# Tuning an antibody against a Phyllobacterium enzyme

A lone tyrosine is the only aromatic residue in this binding site, a patch of helix, strand and loop on cobalt-precorrin 5A hydrolase/precorrin-3B C17-methyltransferase from Phyllobacterium. Every structure here, and every verdict on binding, was computed rather than measured.

Target: MTSRGYALGLGCERGCAPEEVSALARKVLEQAGIAAKDLKGVYSIDQRAGEPAIVLAAHGLGLRLECFGAQLLEEQTPRLLNPSERVFALMGCHGVAEAAALVGAGPDSILLVGKTKSAHATAALAVKN

Starting antibody Fv: VH: QVQLQESGPGLVKPSETLSLTCTVSGFSISSAEWHWVRQAPGKGLEWLGVIYPSGSTDYNTPFTSRLTISVDTSKNQFSLKLSSVTAADTAVYYCARFRNAAFDHWGQGTLVTVSS VL: EIVLTQSPDFQSVTPKEKVTITCRASQSVEKALHWYQQKPDQSPKLLIKHASILESGIPSRFSGSGSGTDFTLTINSLEAEDAATYYCQQSKDTPFTFGQGTKLEIK

Modelled complex:
């Protein structure tokens, strides 16, 4: 039996508490009805590759964080549910969490859970179609 | 094939506790989230609550004081207890799996009648 | 709580005709809107997930569209076996909610 590939995308402000990102990731998985073991990976933007909150959230799920450049993430903008001009001004792409999830899940992926926000973090979930 | 089957008493007296079990086959219960949904005769579907793989639960607001959903991983089962029942709790009760963002598998449903 | 309102509540339809059922959400659910069919004395059956994705094994005469607050289920050429009650359901936020249902009958 072939399982679907699920990709969790994360974004946060610098210095975000790791507990906040971990709780948000859990909420997104629950909304999609999938378990952490169904994830192929956790994804974000290069500017956050060393951010403890995101790194620890990925490790808490038993996964490696993989990050992408803003240019690759911006290419996903036609597929975003929640594009943001503010995020574009700050990060160079119209969405971090959604775009990272889409890239991580692959070129034919779709968003299962759109951008979900907490005070300092965002999360999204995509699946390979 | 994933299959879900509800079991439990079909008749419950008012003020007592309604107790149902859903037996899951063909899939590990620890790998998904599990929901209860009910349907009063001739009425629509009403979501009751969920238990997640973590063991945490979320209940629809009217039921927070009366509803308990639990899992027994050794039997691959999850269950519902609804305390202090009245005639308004008479319904067909469904267990369901929510996965890949939809309810993709449902039990056959079991009618529970609350009557003296 | 996100309220889903379906239209119509009831429709009597001739075989082979096109049927359209709508679902309106009280706030945006993005694409987290799903359609179920329930025949008499049966459990609900998933037809469409994520607004427009046809579930495996469901006939291609069924389709879904919409995003945000307005969604449509379409049956392009109604068959007698499609007589049932249809429900939309949102999974954007808990509590999950269902529309009140649309009952289709065959003339």
């Amino acid at each position: 039996m072939t399982s679907r590939g699920y990709a969790l995308g994360l974004g946060c402000e610098r210095g975000c508490a790791p507990e906040e990102v971990s709780a948000l990731a859990r909420k997104v998985l629950e909304q999609a009805g999938i378990a952490a073991k169904d994830l192929k990976g956790v994804y974000s933007i290069d500017q956050r590759a060393g951010e403890p909150a995101i790194v620890l959230a990925a490790h808490g799920l038993g996964l490696r964080l993989e990050c992408f450049g803003a240019q690759l993430l911006e290419e996903q903008t036609p597929r975003l549910l929640n594009p943001s001009e503010r995020v574009f001004a700050l990060m160079g792409c119209h969405g971090v969490a959604e775009a990272a999830a889409l890239v991580g899940a692959g070129p034919d992926s779709i968003l299962l859970v759109g951008k979900t926000k907490s005070a300092h973090a965002t999360a999204a979930l995509a699946v390979k179609n | 094939q994933v299959q879900l089957q509800e079991s439990g008493p079909g008749l419950v007296k008012p003020s007592e506790t309604l107790s149902l079990t859903c037996t899951v086959s063909g899939f590990s219960i620890s790998s998904a989230e599990w929901h209860w949904v009910r349907q009063a005769p001739g009425k629509g579907l009403e979501w009751l609550g969920v238990i997640y793989p973590s063991g945490s639960t979320d209940y629809n607001t009217p039921f927070t004081s009366r509803l308990t959903i639990s899992v027994d991983t050794s039997k691959n089962q999850f269950s519902l207890k609804l305390s202090s029942v009245t005639a308004a709790d008479t319904a067909v009760y469904y267990c369901a799996r929510f996965r890949n963002a939809a309810f993709d598998h449902w039990g056959q449903g079991t009618l529970v009648t609350v009557s003296s | 709580e996100i309220v889903l309102t379906q239209s119509p509540d009831f429709q009597s339809v001739t075989p082979k005709e096109k049927v359209t059922i709508t679902c309106r959400a009280s706030q945006s659910v993005e694409k987290a809107l799903h359609w179920y069919q329930q025949k008499p004395d049966q459990s609900p059956k998933l037809l469409i997930k994520h607004a427009s994705i046809l579930e495996s094994g469901i006939p291609s005469r069924f389709s879904g569209s919409g995003s945000g607050t307005d969604f449509t289920l379409t049956i392009n050429s109604l068959e007698a076996e499609d007589a049932a009650t249809y429900y939309c359901q949102q999974s954007k936020d808990t509590p999950f909610t269902f529309g009140q249902g649309t009952k289709l009958e065959i003339k």

Numbering runs sequentially along each chain, following no antibody scheme. Antibody residues are labelled VH or VL, and unlabelled residues are the target's. Each step modified the current lead, initially the starting Fv.

## Step 1: VH Y52N and VL I53R

VH Tyr52 lay against the helical Glu30, while VL Ile53 grazed Ile110 on a strand. With these substitutions, the complex was predicted to be far less stable. No reliable pose emerged; removing a packing ring or bringing charge beside a hydrophobic residue could have been responsible.

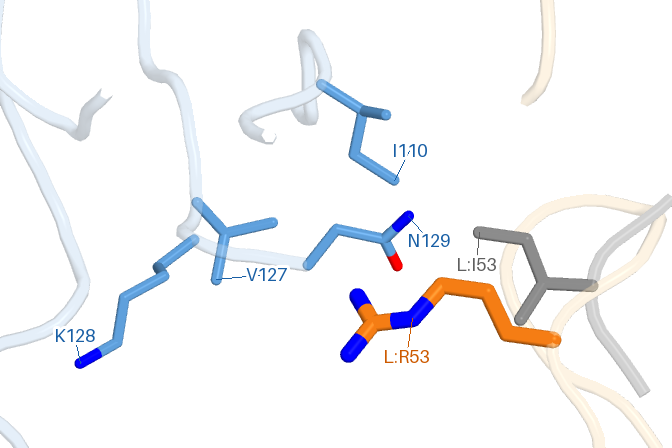
VL I53R near Ile110 and Val127, with the old side chain gray, the new one orange and target residues blue. Each close-up shows one of several predicted models, with close polar atoms joined by dashes; a bond that most other predictions lack is treated as absent in the text.

## Step 2: VH F98N and VL E30A

VH Phe98, in CDR-H3, covered Ala32 and Gly33 at the helix end, and VL Glu30 hydrogen-bonded to Asn82. The antibody ended up with far worse predicted binding. Its placement was uncertain, but it had given up both nonpolar surface and a hydrogen-bond acceptor, and either may have mattered.

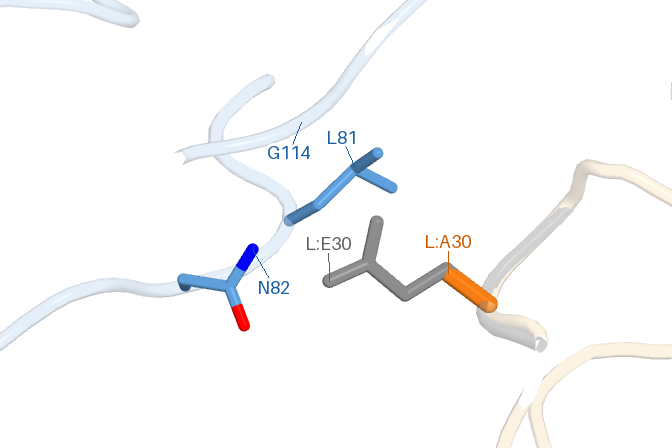
VL E30A, overlaid on the earlier pose, near Leu81 and Asn82.

## Step 3: VH Y52W/F98Q and VL E30Q/K31Y

VH Tyr52 and VH Phe98 rested on the helix end, while VL Glu30 and VL Lys31 met the loop residues Asn82 and Leu81. The takeaway was that modelled binding deteriorated sharply. With both patches altered and no trustworthy pose, I could not assign blame.

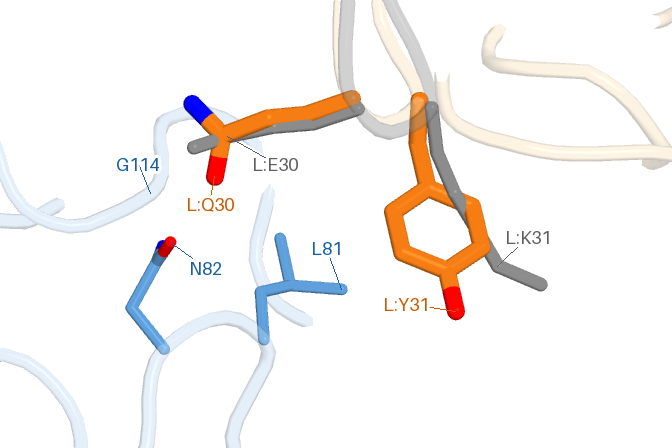
VL E30Q/K31Y, overlaid on the earlier pose, near Leu81, Asn82 and Gly114.

## Step 4: VH E33I and VL I53F

VH Glu33, in CDR-H1, leaned on Glu30 and Gly33, and VL Ile53 just reached Ile110. Where these substitutions were made, predicted affinity fell steeply. The complex had no dependable geometry, though isoleucine may have been poorly suited to the polar backbone at the helix end.

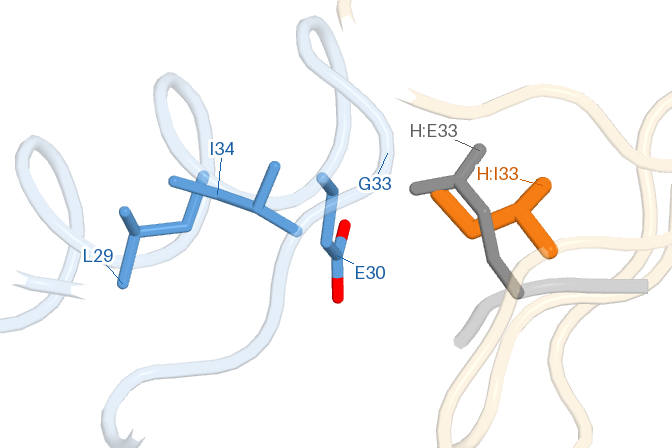
VH E33I beside Glu30 and Gly33.

## Step 5: VL E30S/H50Y

VL Glu30 hydrogen-bonded to Asn82, while VL His50 bonded to the Leu111 backbone and lay against Leu112. In a word, the prediction was worse, and by a wide margin. New contacts could not be assigned; perhaps serine was too short, or tyrosine too long, to preserve the old bonds.

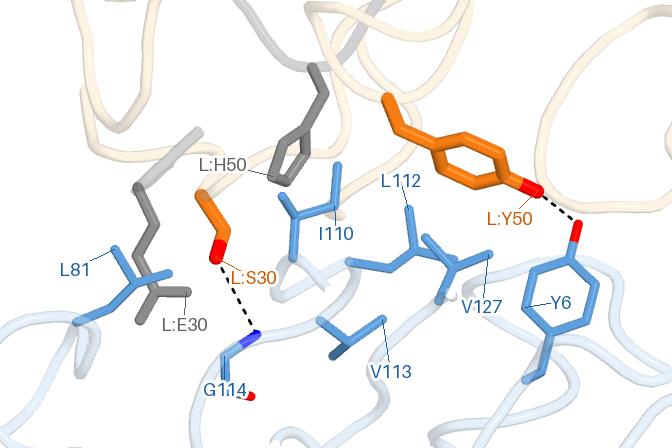
VL E30S/H50Y near Leu81, Leu112 and Gly114.

## Step 6: VH R99T/N100V

VH Arg99 formed a salt bridge with Asp38, and VH Asn100 touched Tyr6 while bonding backbone to backbone with Ala32. In terms of computed binding, this was a long way back from the current lead. No pose was convincing, although I suspected that adjacent β-branched residues strained CDR-H3.

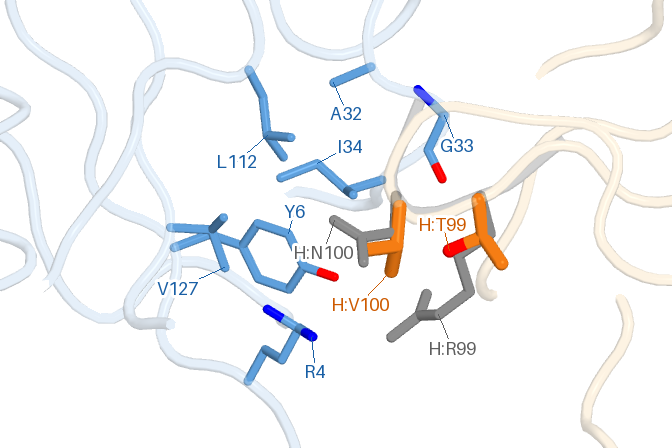
VH R99T/N100V, overlaid on the earlier pose, near Tyr6 and Ala32.

## Step 7: VH S56R/N100A

VH Ser56, in CDR-H2, brushed Glu30, and VH Asn100 sat against Tyr6 with its backbone bonded to Ala32. With this pair, the complex was expected to be more stable, and the variant became the current lead.

VH Arg56 formed a salt bridge with Glu30, despite the like charge of nearby Arg26. VH Ala100 lost the Tyr6 contact but kept the backbone bond. The gain could have come from the ion pair, an easier fit for the small side chain, or both.

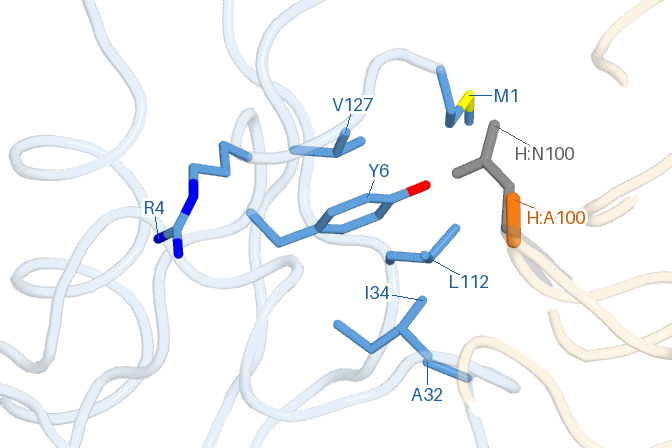
VH N100A beside Tyr6, Ala32 and Ile34.

## Step 8: VH R56S/R99E/A100N/A101V

VH Arg56 and VH Arg99 paired with Glu30 and Asp38. Both VH alanines bonded to the Ala32 backbone, and VH Ala101 also touched Leu112. The antibody ended up binding far worse in the model, with no settled pose. Besides undoing step 7, this set probably introduced repulsion from Asp38.

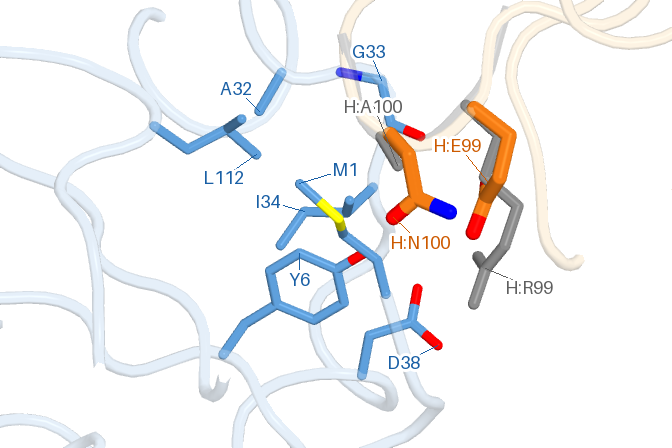
VH R99E/A100N, overlaid on the earlier pose, near Tyr6, Ala32 and Asp38.

## Step 9: VH S31G/R56S/R99N and VL I53L

VH Ser31 hydrogen-bonded to Lys37, the VH arginines held Glu30 and Asp38, and VL Ile53 skimmed Met1 and Ile110. The upshot was a severe deterioration in predicted binding. No credible placement was found, plausibly because so much polar anchoring went at once.

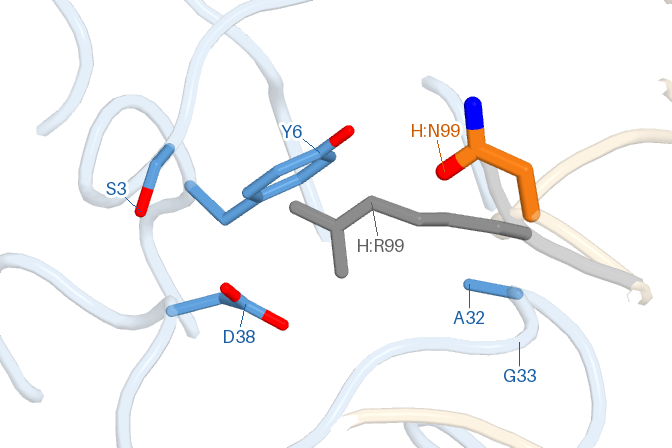
VH R99N, overlaid on the earlier pose, near Gly33 and Asp38.

## Step 10: VH S31I/E33D/A100V and VL E30D

VH Ser31 bonded to Lys37, VH Glu33 met Glu30 and Gly33, and VH Ala100 held the Ala32 backbone. VL Glu30 now only grazed Asn82, Gly114 and Lys115. Once these were replaced, computed affinity dropped sharply.

Yet VH Ile31 packed against Ala35 and Lys37, VH Val100 reached Tyr6, and VL Asp30 engaged Leu81 and Asn82. The CDR-L3 backbone also gained bonds to Gln31. Gly33 lost its packing with VH residues 33 and 98, but the contacts did not readily explain so large a fall.

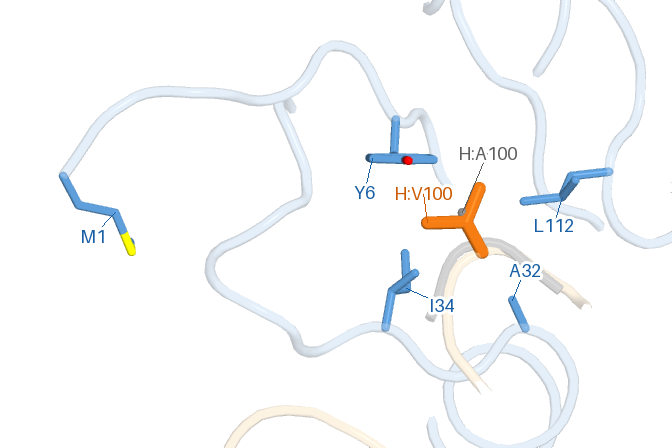
VH A100V beside Tyr6, Ala32 and Ile34.

## Step 11: VH E33I/R99E

VH Glu33 rested on Glu30 and Gly33, and VH Arg99 paired with Asp38. The prediction, in brief, was much worse. No pose could be trusted; an acid facing Asp38 and a nonpolar group facing backbone were both plausible causes.

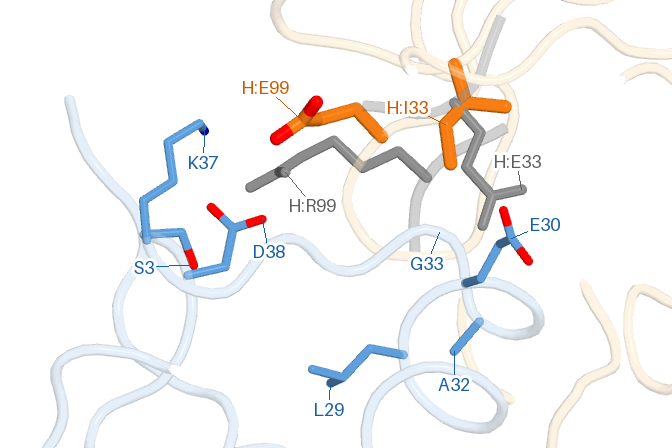
VH E33I/R99E near Glu30, Gly33 and Asp38.

## Step 12: VH S30W/R99G and VL K49L/H50F

VH Ser30 brushed Ala35 and Lys37, and VH Arg99 held Asp38. The framework residue VL Lys49 touched Met1, while VL His50 engaged Leu111 and Leu112. For predicted binding, this was a major retreat from the current lead. The geometry was unresolved, but glycine may have loosened CDR-H3, and a phenyl ring could not supply histidine's hydrogen bond.

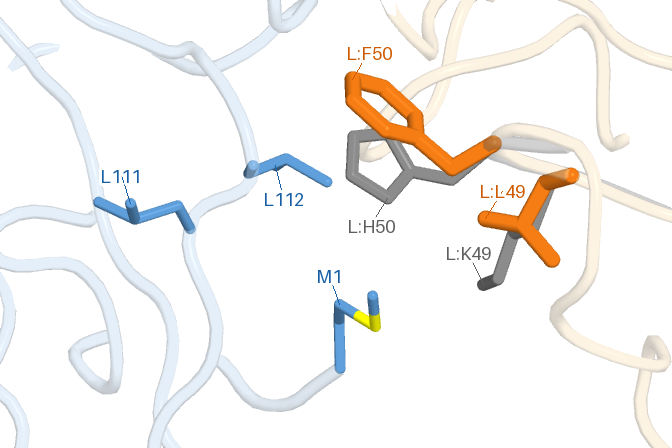
VL K49L/H50F, overlaid on the earlier pose, near Met1, Leu111 and Leu112.

## Step 13: VH E33R/R99Y

VH Glu33 lay over Glu30 and Gly33, with VH Arg99 bridging to Asp38. Given these replacements, the modelled complex was far less stable. It yielded no reliable contacts, though the bulky newcomers might have crowded the helix end.

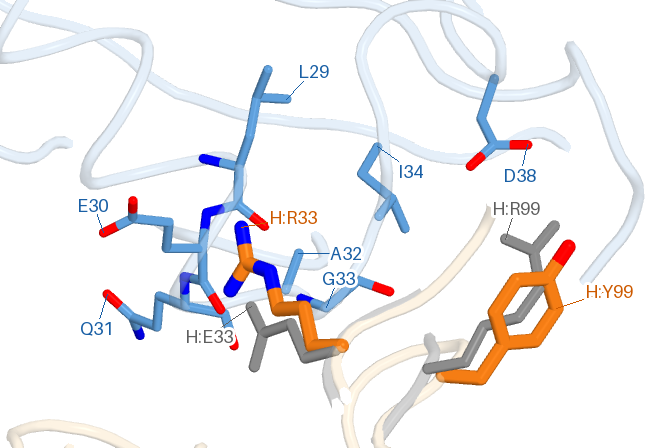
VH E33R/R99Y, overlaid on the earlier pose, near Glu30, Gly33 and Asp38.

## Step 14: VH P53Y/R56Y

VH Pro53 lightly touched Ala35, and VH Arg56 paired with Glu30 near Arg26. The antibody came out with weaker predicted binding. VH Tyr53 settled against Ala35, but VH Tyr56 found no lasting partner, suggesting that the added packing did not repay the lost salt bridge.

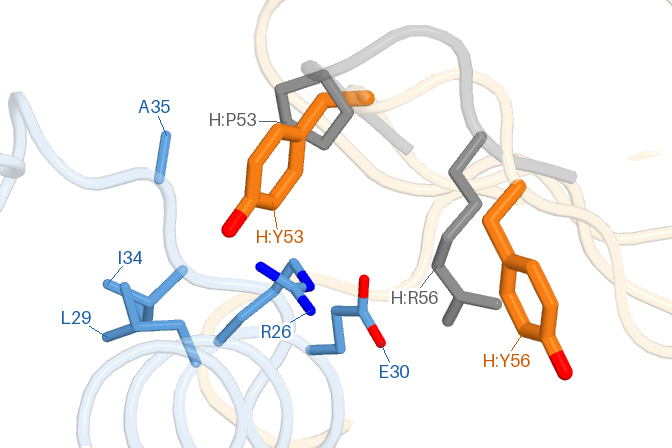
VH P53Y/R56Y near Arg26, Glu30 and Ala35.

## Step 15: VH E33N/A101I

VH Glu33 pressed on Glu30 and Gly33, while VH Ala101 bonded to the Ala32 backbone and touched Leu112. With these substitutions made, predicted affinity climbed, and both were carried forward.

VH Asn33 hydrogen-bonded to the Glu30 backbone, and VH Ile101 kept alanine's contacts. A neutral donor likely suited the carbonyls at a helix end better than an acid did, and isoleucine offered Leu112 more nonpolar surface. Neither substitution was tested alone.

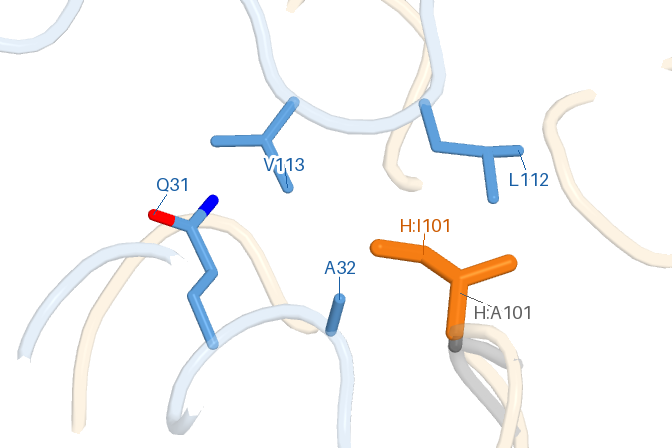
VH A101I beside Ala32 and Leu112.

## Step 16: VH F98L/R99Q and VL K31N/I53F

VH Phe98 covered Ala32, VH Arg99 paired with Asp38, VL Lys31 had no consistent partner, and VL Ile53 now rested on Ile110. In a word, the prediction was better, and this became the current lead.

The antibody shifted. VL Phe53 spread across Ile110, Val127, Lys128 and Asn129, while VL Asn31 met Ile110 and bonded to the Leu111 backbone, which VL His50 released. VH Asn33 gained a bond to the Gln31 backbone, VH Tyr52 reached Gln31, and VH Ser54 bonded to Glu30.

VH Leu98 and VH Gln99 only grazed the target, and both the Asp38 salt bridge and the Lys37 bond disappeared. The new contacts presumably compensated. VL I53F had also featured in step 4, so it was no guarantee of improvement.

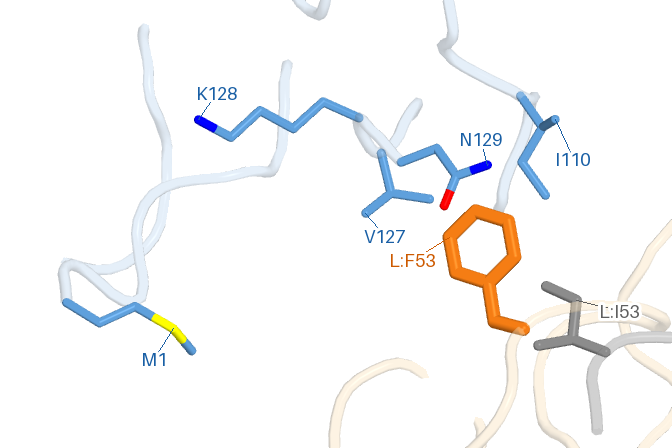
VL I53F beside Ile110, Val127, Lys128 and Asn129.

## Step 17: VH N33E/R56S/I101G/F103L

VH Asn33 bonded to the backbone of Glu30 and Gln31, residues that VH Arg56 now merely brushed. VH Ile101 engaged Ala32 and Leu112, while VH Phe103 made no persistent target contact. Computed binding fell far behind that of the current lead. No clear pose remained, possibly because the amide donor and the isoleucine packing were removed together.

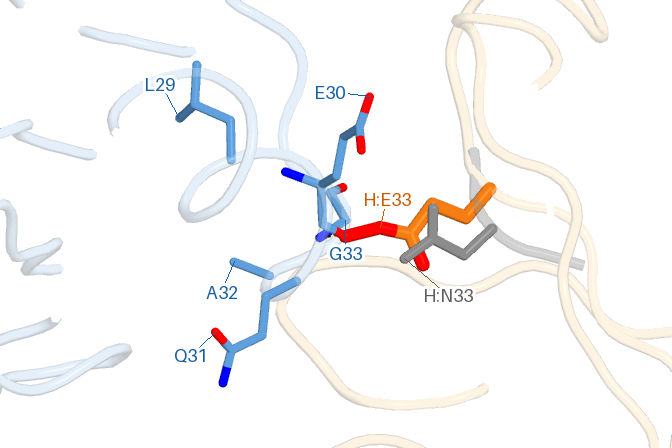
VH N33E beside Glu30, Gln31 and Gly33.

## What this target wants

The best design came from step 16 and was predicted to bind far better than the start. It carried VH E33N/S56R/F98L/R99Q/N100A/A101I and VL K31N/I53F.

Final Fv: VH: QVQLQESGPGLVKPSETLSLTCTVSGFSISSANWHWVRQAPGKGLEWLGVIYPSGRTDYNTPFTSRLTISVDTSKNQFSLKLSSVTAADTAVYYCARLQAIAFDHWGQGTLVTVSS VL: EIVLTQSPDFQSVTPKEKVTITCRASQSVENALHWYQQKPDQSPKLLIKHASFLESGIPSRFSGSGSGTDFTLTINSLEAEDAATYYCQQSKDTPFTFGQGTKLEIK

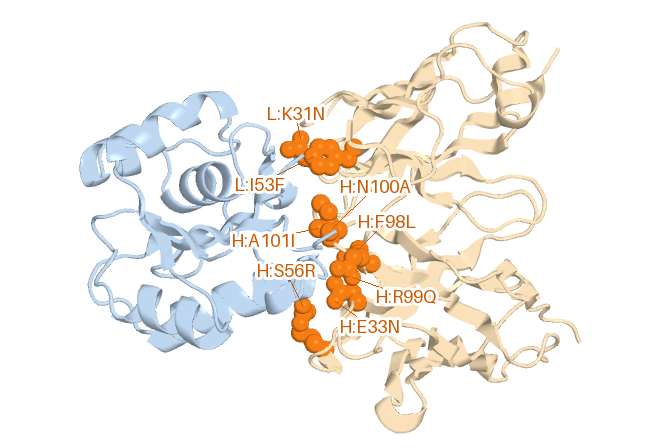
The final complex, with the target pale blue, the antibody pale orange and side chains differing from the start as orange spheres.

Substitutions always came in groups, so individual preferences are inferences. At the helix end, the predictions favored recognizing backbone: a neutral amide at VH 33, and main-chain bonds to Ala32 from a small VH 100 and a hydrophobic VH 101 that also covered Leu112. VH Tyr52, VH Pro53 and VH Ser54 added packing and hydrogen bonds around Glu30.

Along the strands, they favored an amide at VL 31 for the Leu111 backbone and an aromatic ring at VL 53 over Ile110 and Val127. VL His50 stayed against Leu112, and VL Glu30 held the loop at Asn82.

They disfavored combinations that put charge or isoleucine at VH 33, an acid at VH 99, valine at VH 100 or a larger ring at VL 50. The Asp38 salt bridge appeared dispensable only when the antibody shifted and gained contacts on both helix and strands.